The target was a bacterial anti-sigma factor antagonist.

Target sequence: MEIASEKEKDWVVVSVTGRIDAVTAPEFEKALAEQVARGEKNFLLNFIGLDYISSAGLRSILATAQKLKPGGGKMIFSGLRGTVRDIFQISGFATMFKIFDTREDALK

Starting minibinder: MTNRELLKDLIEINFIILPSKKDEIEQYKKAFLKSVGGSSDEDDDGSITREEVYKAIRAIVKKYKKEYKEVLQ

Backbone model:
């Protein structure tokens, strides 16, 4: 799993490549927590390179989104593909979060 | 990943999203596994399809659609 974070406009863009599973979810959660600790409030999770996400990964997403809510922060997604897209659609995450086809669409 | 592992993972996600419905969702999981494998025990090696997994999870999400929308209100 590879994670890259970069700032674009008022958003921190967190791009993940590979898999977020029980082995890698702690590293993913730590990366999100570091951005929250720096004061970032608007997160775009760019999952174009992501092939799978487990319950542990989704737990980290929900926990981070809940931390952002009191400060008016937002979490949105781009690039959901294959099994990851299916997981978001059937798990109910698609009803809780805005999801965009591309990073560019998300940042308009 | 096996389809039974996927089911367990997706059910666990619903426990995380709606902790107040955990017992109800657990009862649904047990009934579903019994209906498809002849046993609701998670140690059962019975065959389950990906479509059966998705159908089970969609039913949970549909039943609690209002609660799902309110999680991050």
């Amino acid at each position: 799993m590879e994670i890259a974070s970069e700032k674009e406009k008022d958003w921190v863009v967190v791009s993940v490549t590979g898999r977020i599973d029980a082995v890698t979810a702690p590293e993913f959660e730590k990366a999100l927590a570091e951005q929250v600790a720096r004061g970032e409030k608007n997160f775009l999770l760019n999952f174009i390179g992501l092939d799978y996400i487990s319950s542990a990964g989704l737990r980290s997403i929900l926990a981070t989104a809940q931390k952002l809510k009191p400060g008016g922060g937002k979490m949105i997604f781009s690039g959901l593909r294959g099994t990851v897209r299916d997981i978001f659609q059937i798990s109910g995450f698609a009803t809780m979060f805005k999801i965009f086809d591309t990073r560019e669409d998300a940042l308009k | 990943m096996t389809n039974r592992e996927l089911l367990k993972d997706l059910i666990e996600i619903n426990f995380i999203i709606l902790p107040s419905k955990k017992d109800e969702i657990e009862q649904y999981k047990k009934a579903f596994l019994k209906s498809v494998g002849g046993s609701s025990d998670e140690d059962d090696d019975g065959s389950i399809t990906r479509e059966e997994v998705y159908k089970a999870i969609r039913a949970i999400v549909k039943k609690y659609k209002k609660e799902y929308k309110e999680v991050l209100q």

All structures and outcomes here were computed, and none was measured in an experiment.

The first design carried Q73N, which was predicted to make the binder no better or worse at holding the target. The edit shortened the binder's last residue by one carbon while keeping its amide. Neither the starting binder nor this variant could be placed reliably on the target, so there were no contacts to compare. The starting sequence remained the parent.

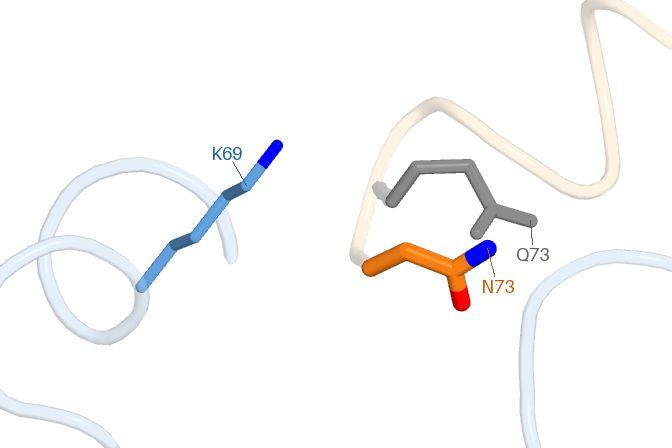
Close-up of Q73N with target Lys69, showing the old side chain in gray, the new one in orange and the target in blue. In every panel, a dashed line is a polar contact in that particular model; the text goes by what most predictions agree on, which may be fewer bonds.

Next came L6Y, I16A and R58H, and the predicted direction for binding was downward. The first helix gained a bulky aromatic at position 6 and lost most of a hydrophobic side chain at 16, while the third helix traded an arginine for a histidine. The binding mode stayed uncertain, so the drop could not be traced to any one edit, and all were discarded.

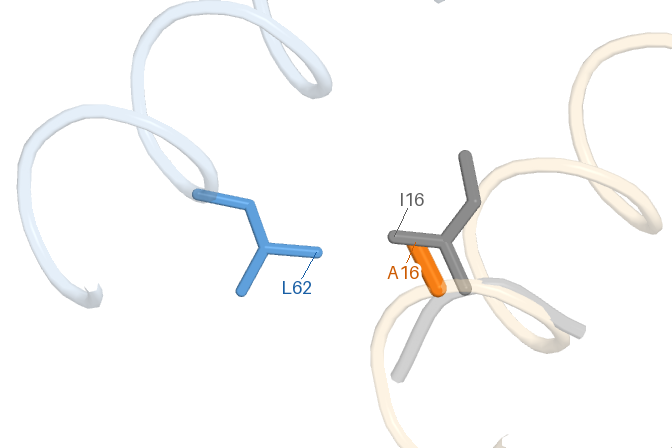
Close-up of I16A with target Leu62, with the old binder laid onto the new pose.

With I16T alone, there was reason to expect neither stronger nor weaker binding. Threonine keeps the branched shape of isoleucine but is smaller and more polar. With no dependable placement before or after, the tie said little about what position 16 would need in a formed interface. The parent was unchanged.

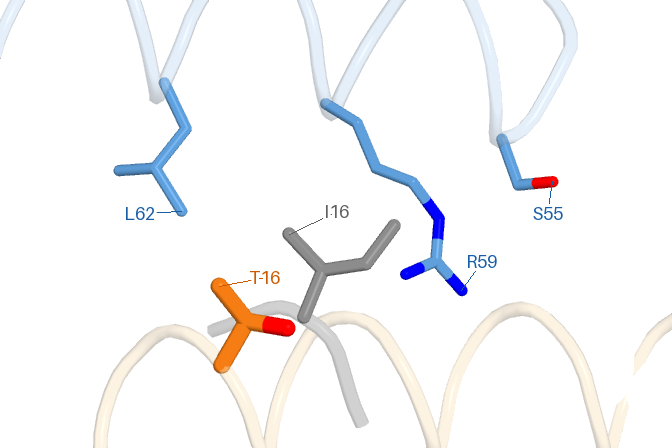
Close-up of I16T with target Ser55, Arg59 and Leu62.

When D9L, Y68S and K69G were made together, predicted binding was poorer. These removed an acid from the binder's first helix and put serine and glycine near the end of its third. Both are weak helix formers and might have loosened that end, but this was only a guess, since the model again found no convincing way to dock the binder. The edits were dropped.

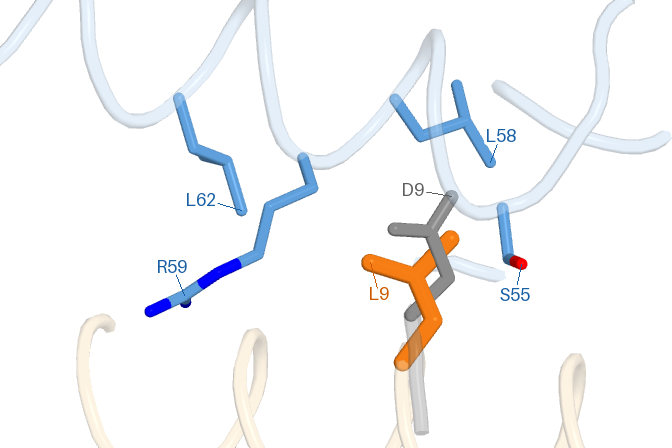
Close-up of D9L with target Ser55, Leu58, Arg59 and Leu62, with the old binder laid onto the new pose.

Introduced into this binder, I13L, I17V and L72A were a predicted setback. All three kept their positions nonpolar, although the edits at 17 and in the tail at 72 reduced the surface available for burial. No trustworthy contacts existed to show whether that was the cause, and the parent stayed.

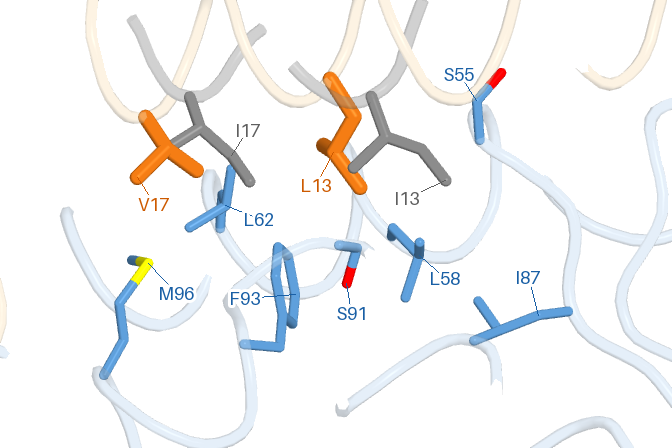
Close-up of I13L and I17V with target Ser55, Leu58, Leu62, Ile87, Ser91, Phe93 and Met96.

The variant with M1Q, L10F and E12H came out as affinity-lowering in the prediction. It had a more polar first residue, plus a larger hydrophobe and one less negative charge on the first helix. Its position on the target was as unsettled as the parent's, leaving the decline unexplained. It was not kept.

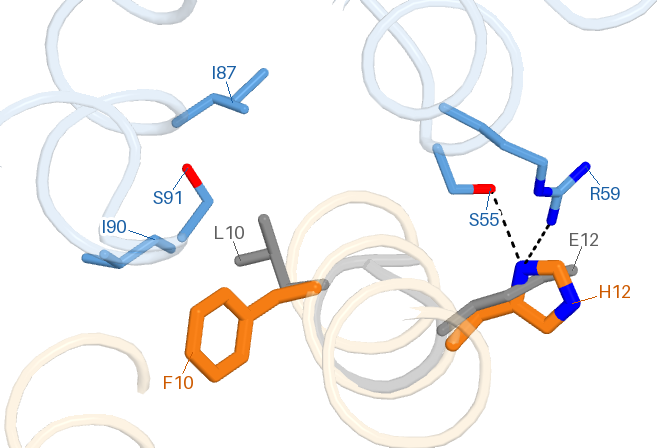
Close-up of E12H and L10F with target Ser55, Arg59, Ile87, Ile90 and Ser91.

I13T, I17F and Q73E, according to the prediction, made the binder worse at holding the target. The binder's Ile13 and Ile17 lay one turn apart on the same helical face, and this design made one more polar and the other bulkier. Both designs that altered this pair had now fared worse, but each included another edit and neither docked reliably. The starting sequence was still the parent.

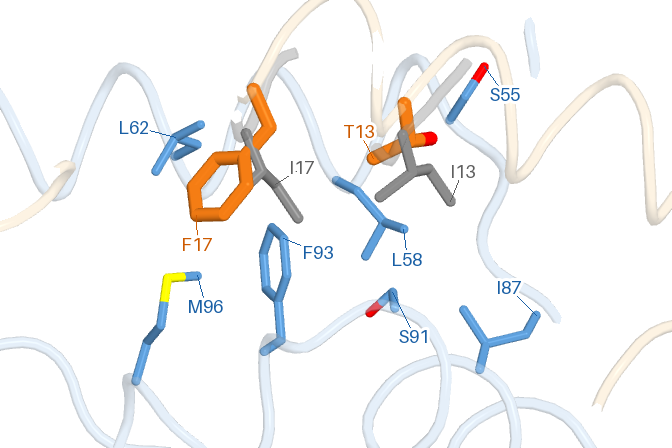
Close-up of I17F and I13T with target Ser55, Leu58, Leu62, Ile87, Ser91, Phe93 and Met96.

For I16L, I57M and Y68L, predicted binding moved sharply upward, and a well-defined complex appeared. Binder Leu16 lightly brushed target Arg59, Leu62 and Gln66. On the binder's third helix, Met57 rested against target Ile90, and Leu68 lay against target Thr95 and Met96.

Leucine and methionine favor helices and present nonpolar surface, which plausibly suited these largely hydrophobic partners. Leucine at 16 or 68 may also have offered something that the smaller residues tried there had lacked. No edit was isolated, though, so the credit belonged to the set. This design became the parent.

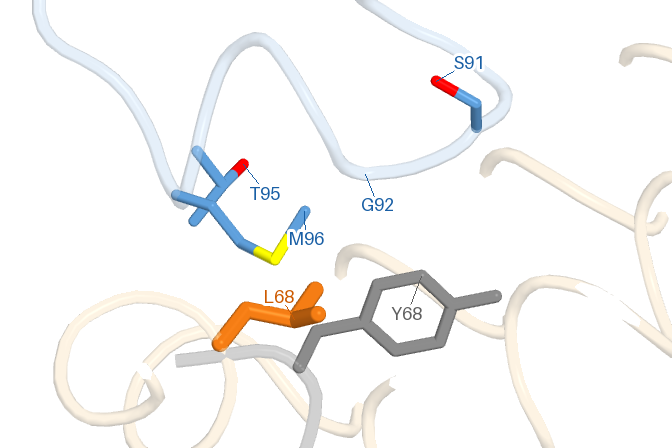
Close-up of Y68L with target Ser91, Gly92, Thr95 and Met96.

L72F followed, and there was reason to expect stronger binding. In the binder's tail, Leu72 had reached target Ala65 and Phe97. Phe72 kept those partners and added target Leu62, Gln66, Lys69 and Met96. Elsewhere, binder Ile13 gained contact with target Phe93, while the binder's own Lys69 lost its contact with target Thr95.

The likely explanation was that the broad ring filled a site that leucine had only partly covered, meeting both hydrophobic residues and the carbon stretches of glutamine and lysine side chains. As a lone edit, it could be credited with the gain, and it was carried forward.

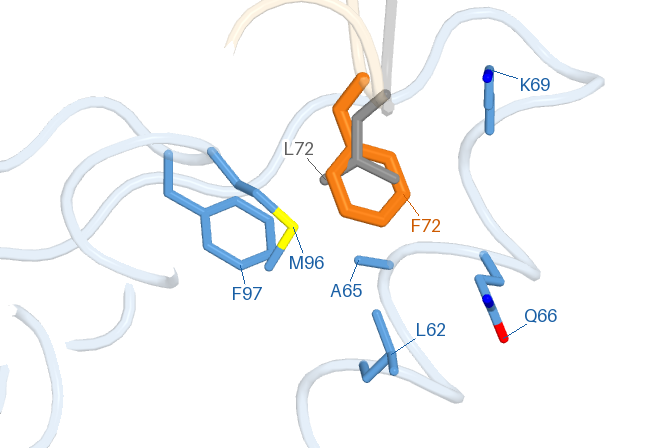
Close-up of L72F with target Leu62, Ala65, Gln66, Lys69, Met96 and Phe97.

With V61I, binding was predicted to be comparable to the parent's. Val61, on the binder's third helix, sat against target Gly92, where the absence of a side chain lets a neighbor approach the backbone. Isoleucine kept that contact and also reached target Ile90. The added contact brought no clear benefit, suggesting that valine already did the job, and valine was retained.

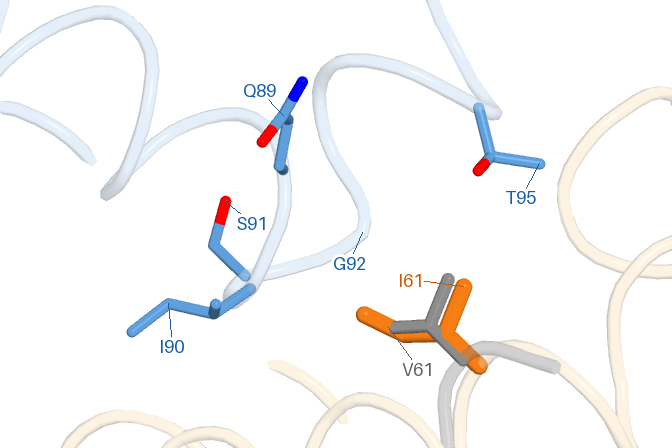
Close-up of V61I with target Gln89, Ile90, Ser91, Gly92 and Thr95.

Introduced together, K8D, Y54T and R58M were a predicted improvement. Binder position 8 had no lasting contact with the target as either lysine or aspartate. On the third helix, Tyr54 had leaned on target Asp86 and Ile90, whereas Thr54 met only Ile90. Met58 touched Ile90 just as Arg58 had.

No new partner appeared, so the contacts alone did not explain the gain. One possibility was that uncharged methionine made a better neighbor for target Ile90 than arginine did, but the smaller residue at 54 or the shift in overall charge could also have mattered. All three edits went into the new parent.

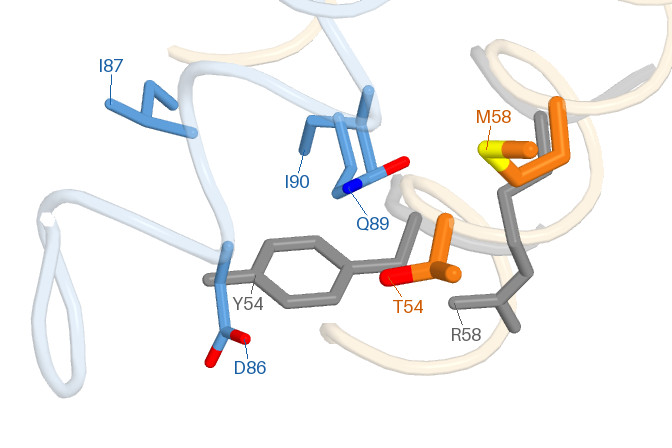
Close-up of Y54T and R58M with target Asp86, Ile87, Gln89 and Ile90.

The variant combining A31E, E42P and V61I was computed to be affinity-preserving. Binder position 31, in the second helix, and position 42, in a loop, made no steady contact with the target before or after. Ile61 again added target Ile90 to its contact with Gly92. The tie was consistent with two edits away from the interface and one already seen to be neutral. None was adopted.

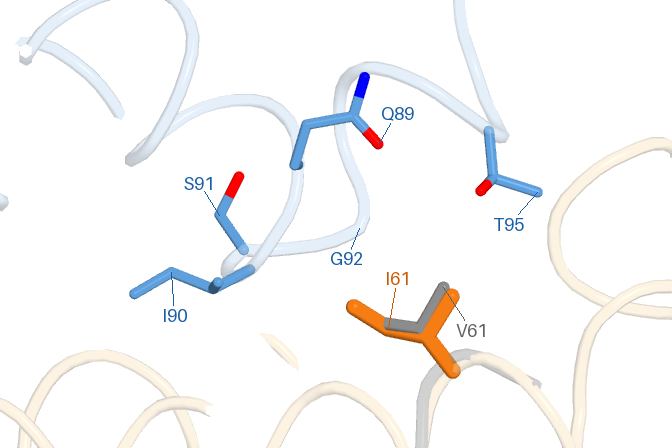
Close-up of V61I with target Gln89, Ile90, Ser91, Gly92 and Thr95.

According to the prediction, K34A, E42P and K65E left the binder's hold on the target about the same. Binder positions 34 and 42 stayed clear of the target. Position 65 only grazed target Thr95, whether it was lysine or glutamate, and binder Lys69 regained its contact with that threonine. Reversing a charge seemed to matter little at the rim of the interface beside an uncharged partner. The parent was kept.

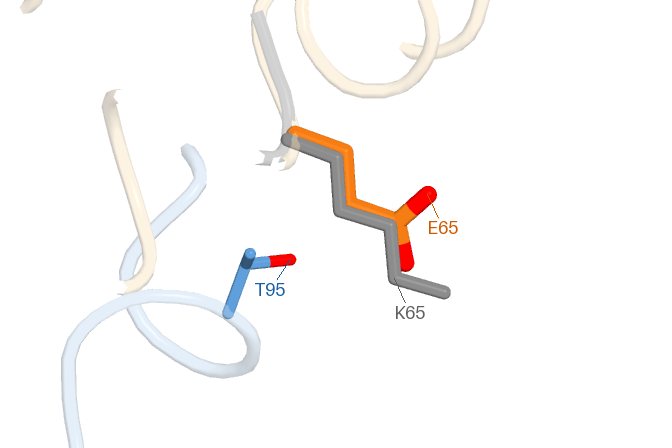
Close-up of K65E with target Thr95.

For D9L, L10H and M57R, predicted binding went steeply downward, and the binder no longer had a reliable placement. In the parent, binder Asp9 had lain against target Ser55 and hydrogen-bonded to it. Leu10 had nestled against target Ile87, Ile90 and Ser91, and Met57 against Ile90.

A leucine side chain cannot make that hydrogen bond, and histidine and arginine brought polarity and charge to positions that had covered target isoleucines. Any of these could have contributed, and their shares could not be separated. The design was rejected.

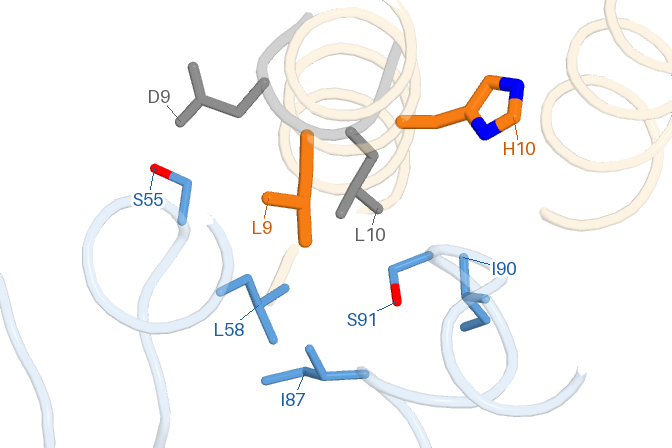
Close-up of D9L and L10H with target Ser55, Leu58, Ile87, Ile90 and Ser91.

With L7F, F15I and K65E, there was no reason from the model to expect stronger or weaker binding. Binder positions 7 and 15 were on the first helix but did not consistently touch the target with either side chain. Glu65 again skimmed target Thr95, and binder Lys69 again settled against it, while binder Leu16 lost the contact it had with target Leu62. These shifts were apparently minor or offset one another, and the parent stood.

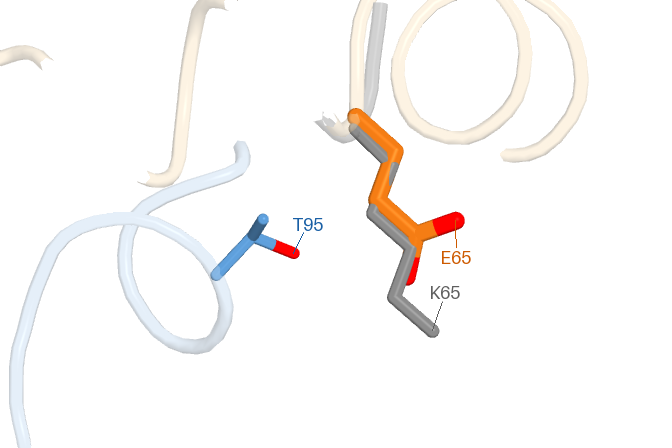
Close-up of K65E with target Thr95.

When R50M, V61I and L68K were made, the modelled binding was poorer. Binder Arg50 had been in marginal contact with target Asp86 and Ile90, and Met50 retained only the light touch on Ile90. Ile61 behaved as before. Lys68 still met target Thr95 but lost the contact that Leu68 had made with Met96.

Because V61I had been neutral alone, suspicion fell on the other two edits. Replacing leucine with a charged residue beside a methionine was a plausible cause, although removing a positive charge near target Asp86 might also have hurt. These edits were discarded.

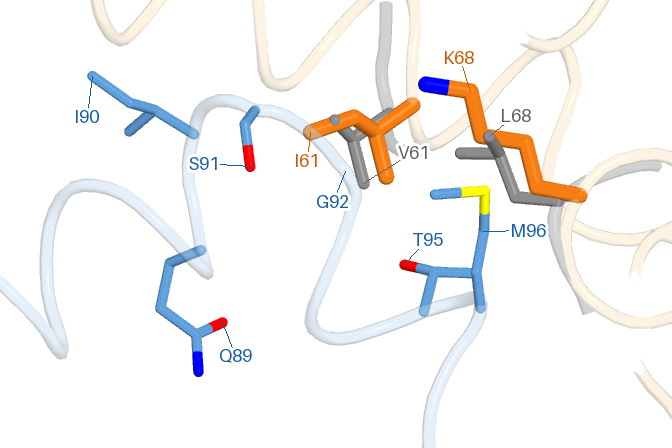
Close-up of V61I and L68K with target Gln89, Ile90, Ser91, Gly92, Thr95 and Met96.

Introduced alone into the current parent, V61I was a neutral change for predicted binding. Isoleucine once more touched target Ile90 as well as Gly92, where valine touched only Gly92. The same result in an earlier parent supported the view that either residue fitted here, and Val61 stayed.

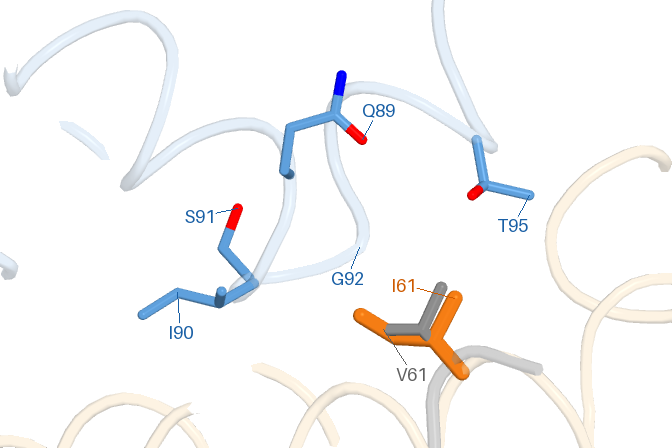
Close-up of V61I with target Gln89, Ile90, Ser91, Gly92 and Thr95.

The best design overall therefore carried K8D, I16L, Y54T, I57M, R58M, Y68L and L72F. It was predicted to bind far better than the starting sequence, and its interface was modelled with confidence.

Final minibinder: MTNRELLDDLIEINFLILPSKKDEIEQYKKAFLKSVGGSSDEDDDGSITREEVTKAMMAIVKKYKKELKEVFQ

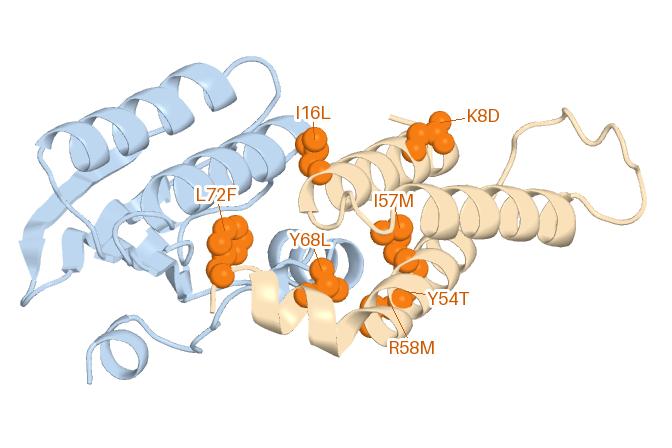
The whole final complex, with the target in pale blue, the binder in pale orange and the side chains that differ from the start as orange spheres.

For this target, the predictions favored a mostly hydrophobic face built from the binder's first and third helices and its tail. On the first helix, that meant aliphatic side chains: Leu10 against target Ile87, Ile90 and Ser91, Ile13 against Ser55, Leu58, Arg59 and Phe93, Leu16 against Leu62, and Ile17 against Leu62, Phe93 and Met96. Polar partners accompanied them. Binder Asp9 hydrogen-bonded to target Ser55, Glu12 formed a salt bridge with target Arg59, and Asn14 hydrogen-bonded to the backbone of target Ser91. These roles came from the modelled structure and were not tested one by one in that complex.

On the third helix, the predictions favored uncharged residues around target Ile90, namely Thr54, Met57 and Met58, with valine or isoleucine at 61 over target Gly92. Binder Leu68 and Val71 covered target Met96, and the backbone of Val71 hydrogen-bonded to target Lys69. The clearest single preference was for phenylalanine over leucine at binder position 72, in the site lined by target Leu62, Ala65, Gln66, Lys69, Met96 and Phe97.

The changes to avoid, judging from combined edits, were polar or charged residues at binder positions 10, 57 and 68, and loss of the hydrogen-bonding side chain at 9. Extra bulk at 61, a charge reversal at 65 and the edits tried at 7, 15, 31, 34 and 42 offered no predicted gain.